User: Which surface does this minibinder cover on its target, a DUF1330 domain-containing protein from Hyphomicrobiales?

Target: MPKAYWVVTYRSVTNPAAWEAYAKLAKPAIAEAGGRFLALTQPAKVYESGMNQRVVLVEFDNLEKAIACHDTPGYAAALKALGTGNVERDLRIVEGAA

Starting binder: GRPITEADVERFVDDFLRLVEDPGSTEDDWEEAVEAAADRLREQGAAIDAAMLVEMFYFLRDTPDGLRAVAREMRRLLERLARRR

Co-folded model of the target and the binder:
Amino acid sequence: MPKAYWVVTYRSVTNPAAWEAYAKLAKPAIAEAGGRFLALTQPAKVYESGMNQRVVLVEFDNLEKAIACHDTPGYAAALKALGTGNVERDLRIVEGAA
Amino acid sequence: GRPITEADVERFVDDFLRLVEDPGSTEDDWEEAVEAAADRLREQGAAIDAAMLVEMFYFLRDTPDGLRAVAREMRRLLERLARRR
């Protein structure tokens, strides 16, 4: 089965404390679901419409696991800690070629 | 705070890499080294960079490749300061 990925790009983090609370819950929830963090960093270079904001890449063994991770009680708790209006981000789940 | 030098950059990065590759080191040792670099970034006015480095370490510290990525980012951030006026 091909690997799958969370591709997360941030546009803003207006409440860093809320993001930190989210992160403390999100990391163990994602790990429990089988996610492996490949990147969490500011872009080294930005082109075209890219934004100089953090990018997160998480790898999963397959698409089913990547999708299921989002729907776990642990990740739901992380989203509650994040709240609404505290960040602006794009989260996409995609299947890799392999 | 005092301007960071190229020698300081090498010291922070080399100290962290030595710990990562030392079988006797602990995650507390790694965290302390990352926090020392982050403190220096904060002292030089780079508080967002310091927070990002600490967050990167928290998420990537579970693998050797992740720790090496942290070291590369630590170098990049500190070198940027060493080249500022």

Advisor: It covers a target helix bearing W19, E20, A23 and K27, the strand residues F37 to T41, and loop residues including Q42 and R54. The binder meets this mix of hydrophobic and polar groups mainly with helix 3. The structures are computed, so every effect on binding is a prediction rather than a measurement.

User: What does E6R/E55Q/M56E do to the binder?

Advisor: The predicted effect is strongly negative, leaving no reliable pose. On helix 3, E55 lay against target W19 and formed a salt bridge with R54, while M56 grazed L40 and T41. E6, on helix 1, had no steady contact. No single change can be blamed.

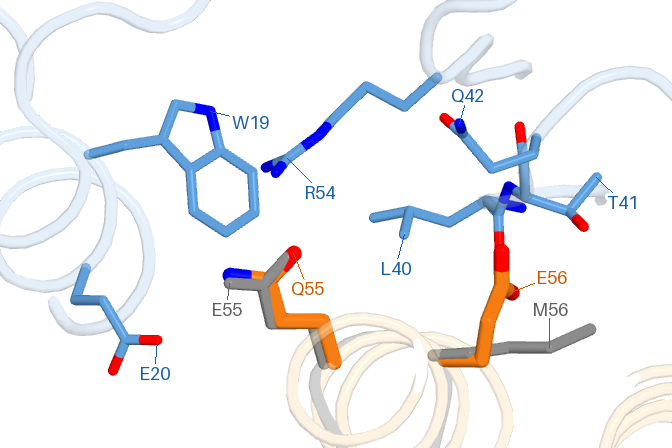
E55Q/M56E overlaid on the earlier pose, with old side chains gray, new ones orange and target residues, including W19, L40 and R54, blue. These views use one predicted model apiece and draw its polar contacts as dashes; only those that persist from model to model count as bonds in the text.

User: And M52E/Y58E/F59Y?

Advisor: Strongly negative in the prediction, with no dependable placement. Binder M52 rested on target Q42 and R54, Y58 on K27, and F59 among W19, A23, K27, F37 and L40. Making all three more polar plausibly spoils that packing.

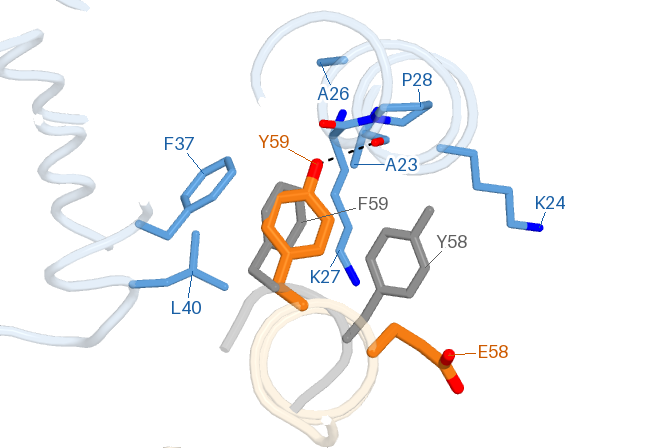
F59Y/Y58E near target A23, K27, F37 and L40.

User: What about E55Q/Y58E/F59M?

Advisor: The predicted effect is again strongly negative, so the start remains the working design. With the pose uncertain, one can only infer that losing the rings at binder positions 58 and 59, both against target K27, is costly.

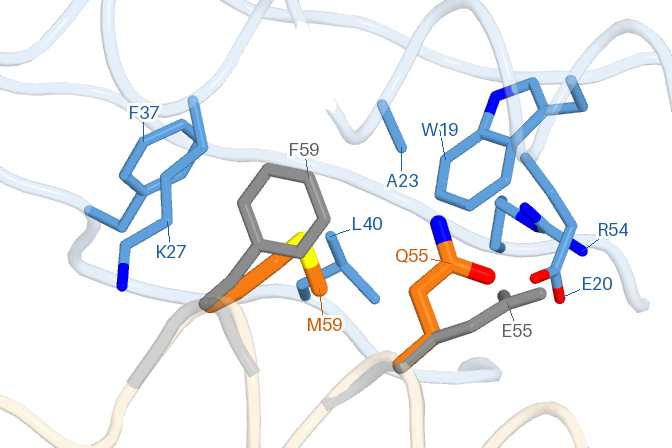
F59M/E55Q overlaid on the earlier pose, near target W19, K27, F37 and R54.

User: How does D15G/A51F/R61G fare?

Advisor: Its predicted effect is positive, making it the working design. On helix 3, F51 reaches target W19, where alanine made no steady contact. R61G removes a loop charge near the similarly charged target K27; either change could help. Position 15, on helix 1, stays out of contact. Binder M52 also gains target L40, while E55 loses its bridge to R54.

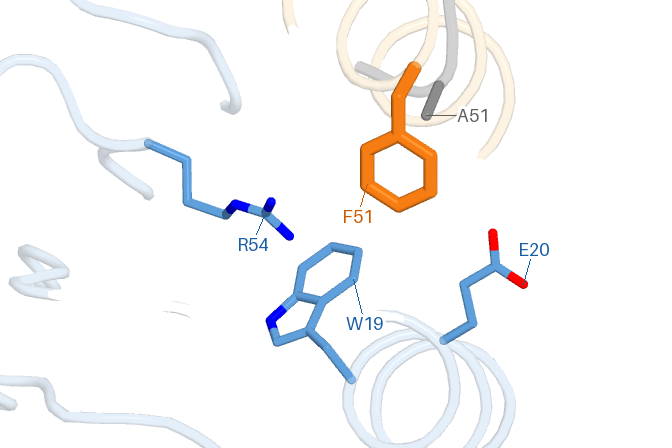
A51F beside target W19, E20 and R54.

User: What comes of M56F/L60D?

Advisor: A large negative effect is predicted, without a trustworthy pose. Binder L60 sat against target F37, an unlikely partner for charged aspartate. M56 only brushed target L40, and a rigid ring may not fit there.

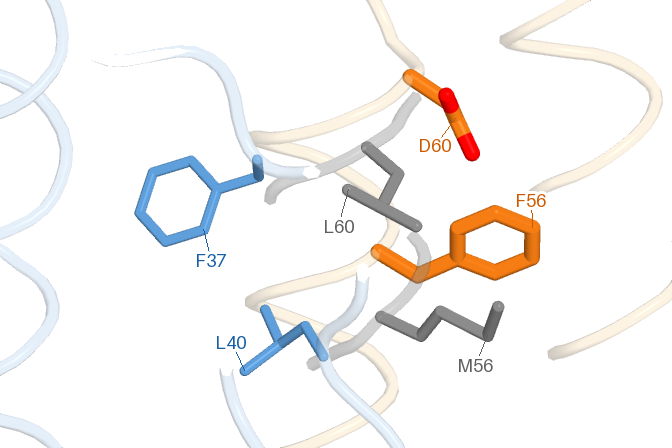
L60D/M56F beside target F37 and L40.

User: And a round with F51M/F59N/E73N?

Advisor: The prediction is strongly negative, and the placement unresolved. The changes remove the binder's rings from target W19 and the patch around F37, and shorten helix 4's E73, which hydrogen-bonded to target T41. Small, polar asparagine seems a poor substitute for F59.

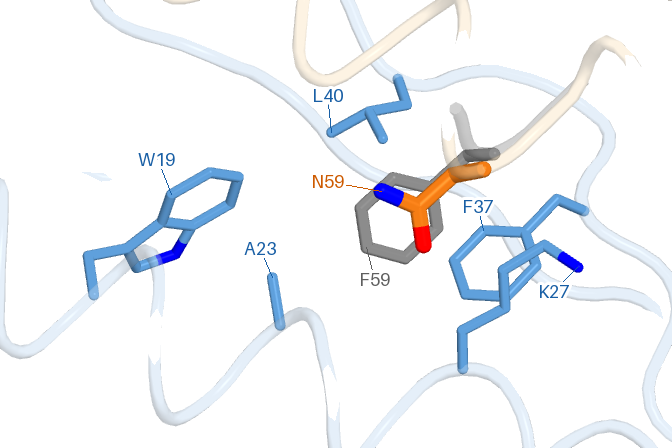
F59N among target A23, K27, F37 and L40.

User: What does F51E/L60Y/R76Y do?

Advisor: It has a strongly negative predicted effect, with no convincing complex. Binder F51 leaned on target W19, L60 on F37, and helix 4's R76 on A44. A charge beside W19 or extra bulk beside F37 could be responsible.

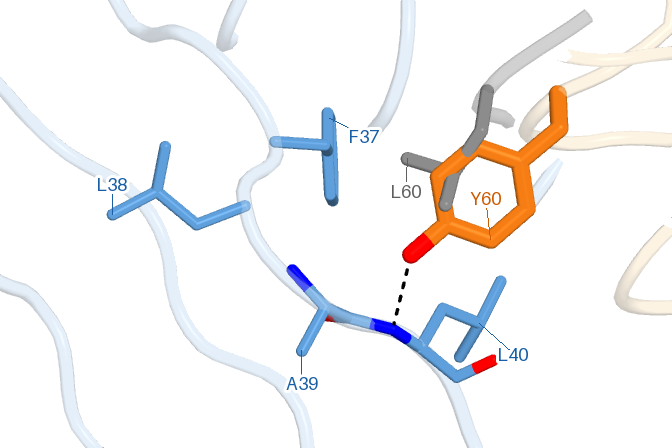
L60Y near target F37, L38, A39 and L40.

User: How about E55D/F59Y?

Advisor: The modelled effect is strongly negative, with no settled pose. Aspartate shortens the binder side chain lying on target W19, and tyrosine adds a hydroxyl to the ring against A23, K27, F37 and L40. Both rounds containing F59Y fare badly, though neither isolates it.

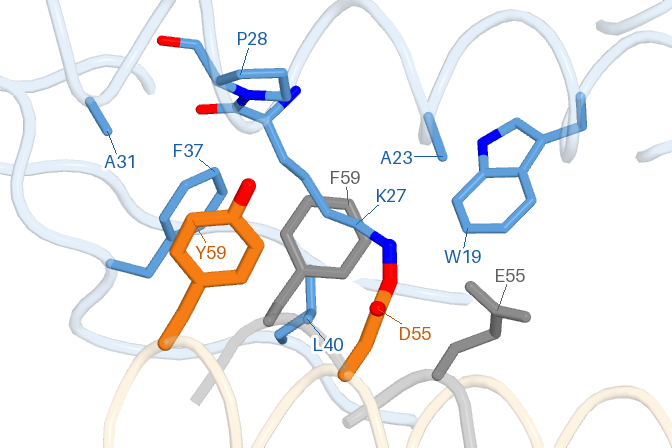
F59Y/E55D near target W19, K27, F37 and L40.

User: What happens with F12H/E55Q?

Advisor: The predicted effect is positive, and both changes carry forward. Binder Q55 still lies on target W19 but drops the negative charge near E20, probably easing repulsion. Position 12, on helix 1, has no steady contact either way. E55Q also appeared in two unfavorable rounds, so its companions or background evidently matter.

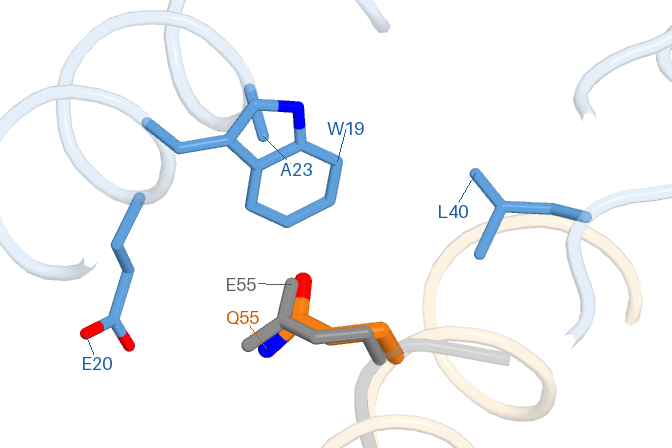
E55Q beside target W19 and E20.

User: And M52S/M56V?

Advisor: Strongly negative, by prediction, and the binder has no clear placement. Its M52 spanned target L40, T41, Q42 and R54, probably beyond serine's reach. Valine, replacing a light contact with L40, also suits helices less well.

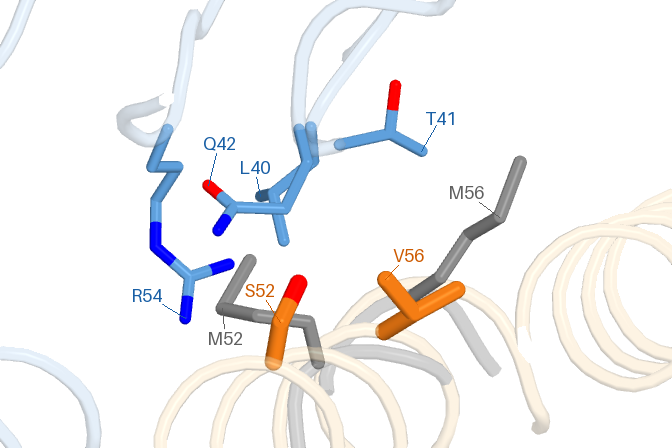
M52S/M56V near target L40, T41, Q42 and R54.

User: What about F51L/L60W/E73Q?

Advisor: This round's predicted effect is strongly negative too, with no reliable pose. Binder F51 covered target W19 and E20, L60 met F37, and E73 skimmed T41. Leucine may cover too little, or tryptophan may crowd the strand.

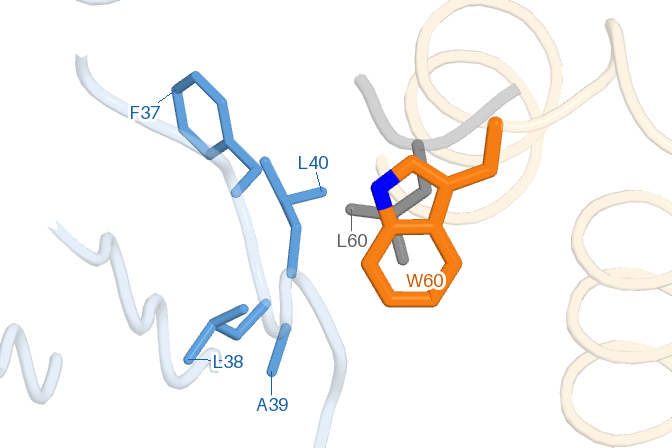
L60W beside target F37, L38, A39 and L40.

User: How does I48E/M56Q turn out?

Advisor: Positive in the prediction, and it becomes the working design. On helix 3, position 48 trades packing on target Q42 for a salt bridge with R54. Q56 turns a glancing contact with target L40 into packing and a hydrogen bond to its backbone. Both polar groups appear to find suitable partners. Binder F51 also gains R54, and E73 hydrogen-bonds to T41.

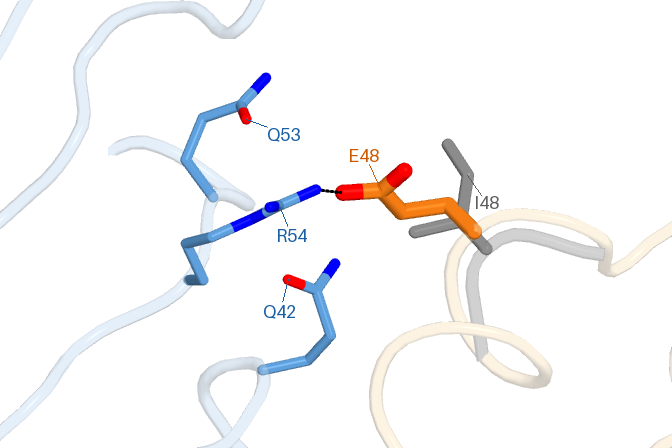
I48E near target Q42, Q53 and R54.

User: What follows from F51Y/Q56R/L60M?

Advisor: A negative predicted effect. Binder Y51 keeps target W19 and R54 but loses E20, and R56 keeps the backbone bond to L40 but loses the packing. Those losses may outweigh M60 extending from F37 to L38 and A39, and E48 gaining Q42.

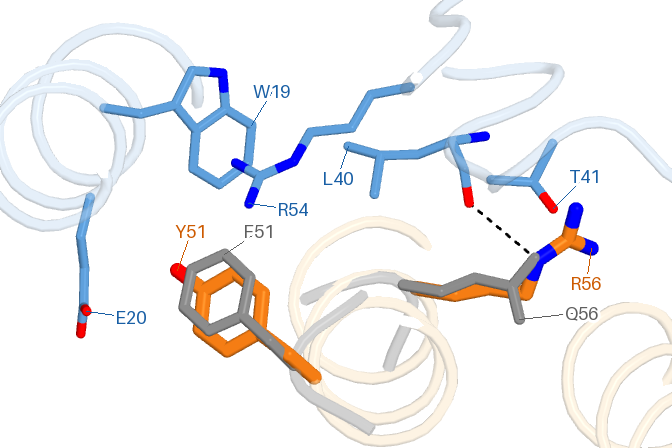
F51Y/Q56R near target W19, E20, L40 and R54.

User: And Q55E/Y58F?

Advisor: The predicted effect is negative. Binder F58 retains its packing and backbone hydrogen bond with target K27 and adds K24. E55 stays on target W19 but restores the like charge near E20, the likelier cost.

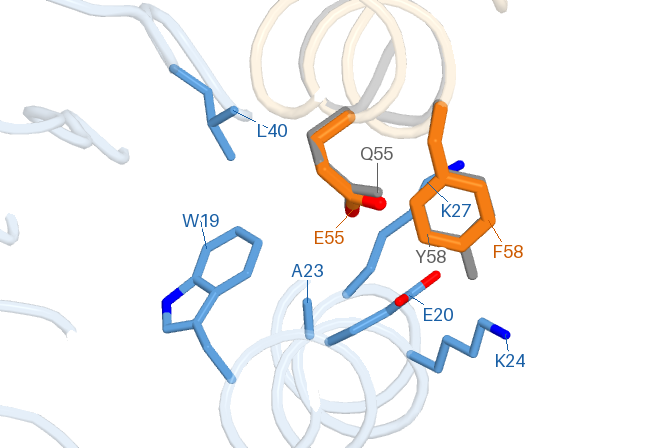
Q55E/Y58F near target W19, E20, K24 and K27.

User: What does M52D/Q55E give?

Advisor: The predicted effect is about neutral, so the working design stays. Binder D52 gives up target L40 and T41 but bridges to R54 and hydrogen-bonds to Q42. Binder E48 swaps its R54 bridge for a hydrogen bond to Q53, D49 bonds to Q42, and F51 reaches P16. These gains may be offset by E55 sitting near target E20, L60 leaving F37 and R76 leaving A44.

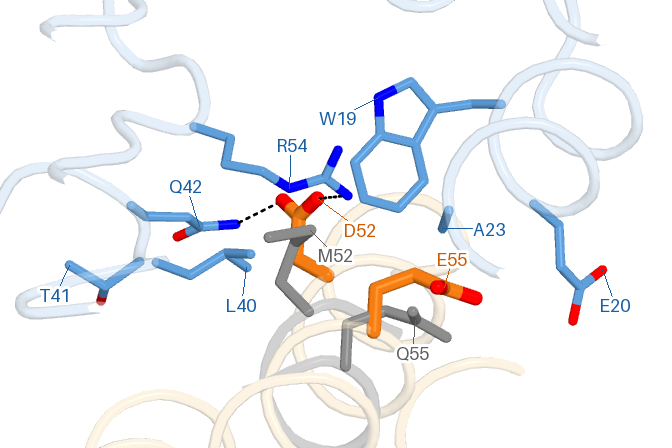
M52D/Q55E near target W19, E20, Q42 and R54.

User: How about F51Y/Q55M/E73Q?

Advisor: Here the predicted effect is positive, and all three join the working design. Binder Y51 loses target R54 but lies on W19 and E20, now hydrogen-bonding to E20. M55 offers W19 a hydrophobic neighbor, and Q73 keeps the bond to T41. The first two may explain the gain, which comes despite Q56 losing its bond and packing with L40.

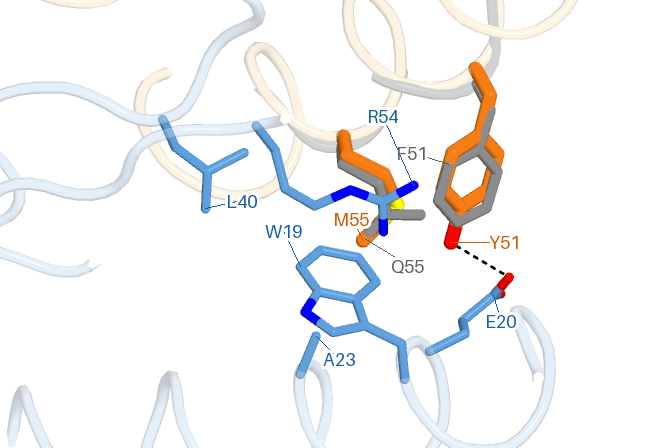
F51Y/Q55M beside target W19, E20 and R54.

User: And E48Y/Q56M/F59R?

Advisor: A strongly negative effect is predicted, with no credible pose. Tyrosine cannot replace binder E48's salt bridge to target R54, and arginine would bring charge into a largely hydrophobic patch beside K27. Q56 only grazed target L40 and T41.

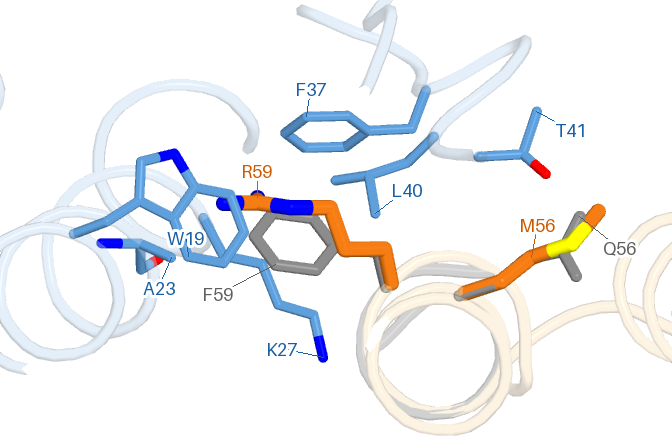
F59R/Q56M overlaid on the earlier pose, near target K27, F37, L40 and T41.

User: Which design is best overall?

Advisor: The one carrying F12H/D15G/I48E/A51Y/E55M/M56Q/R61G/E73Q. It is predicted to be far better than the start, with a confidently modelled interface.

Final binder: GRPITEADVERHVDGFLRLVEDPGSTEDDWEEAVEAAADRLREQGAAEDAYMLVMQFYFLGDTPDGLRAVARQMRRLLERLARRR

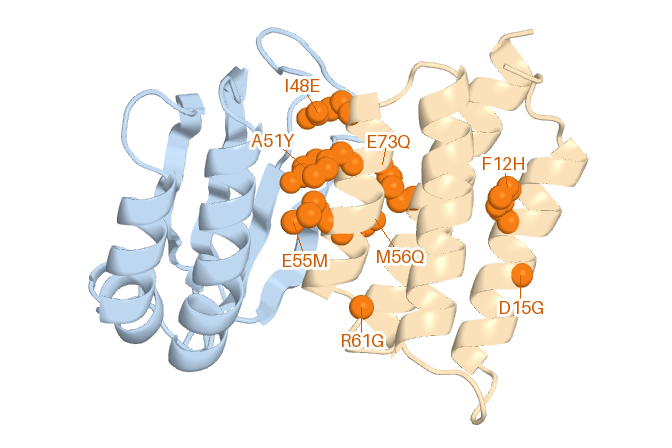
The final complex, with the target pale blue, the binder pale orange and side chains that differ from the start as orange spheres.

User: What does this target want from a binder?

Advisor: The predictions favor a helix with hydrophobic packing and well-placed polar partners. Binder F59 covers target A23, K27, F37 and L40, with L60 on F37 and an aromatic residue at 58 on K27. Target W19 favors a ring at binder position 51 and an uncharged side chain at 55. Target R54 pairs with binder E48 and contacts M52, where aspartate also appears tolerated. From helix 4, Q73 and R76 meet target T41 and A44. Glutamine is retained at binder position 56, though its hydrogen bond seems dispensable.

The predictions disfavor negative charge near target E20, losing the ring at binder position 51, replacing F59, and charge or large rings at 60. Because every round combines changes, these single-position preferences remain inferences.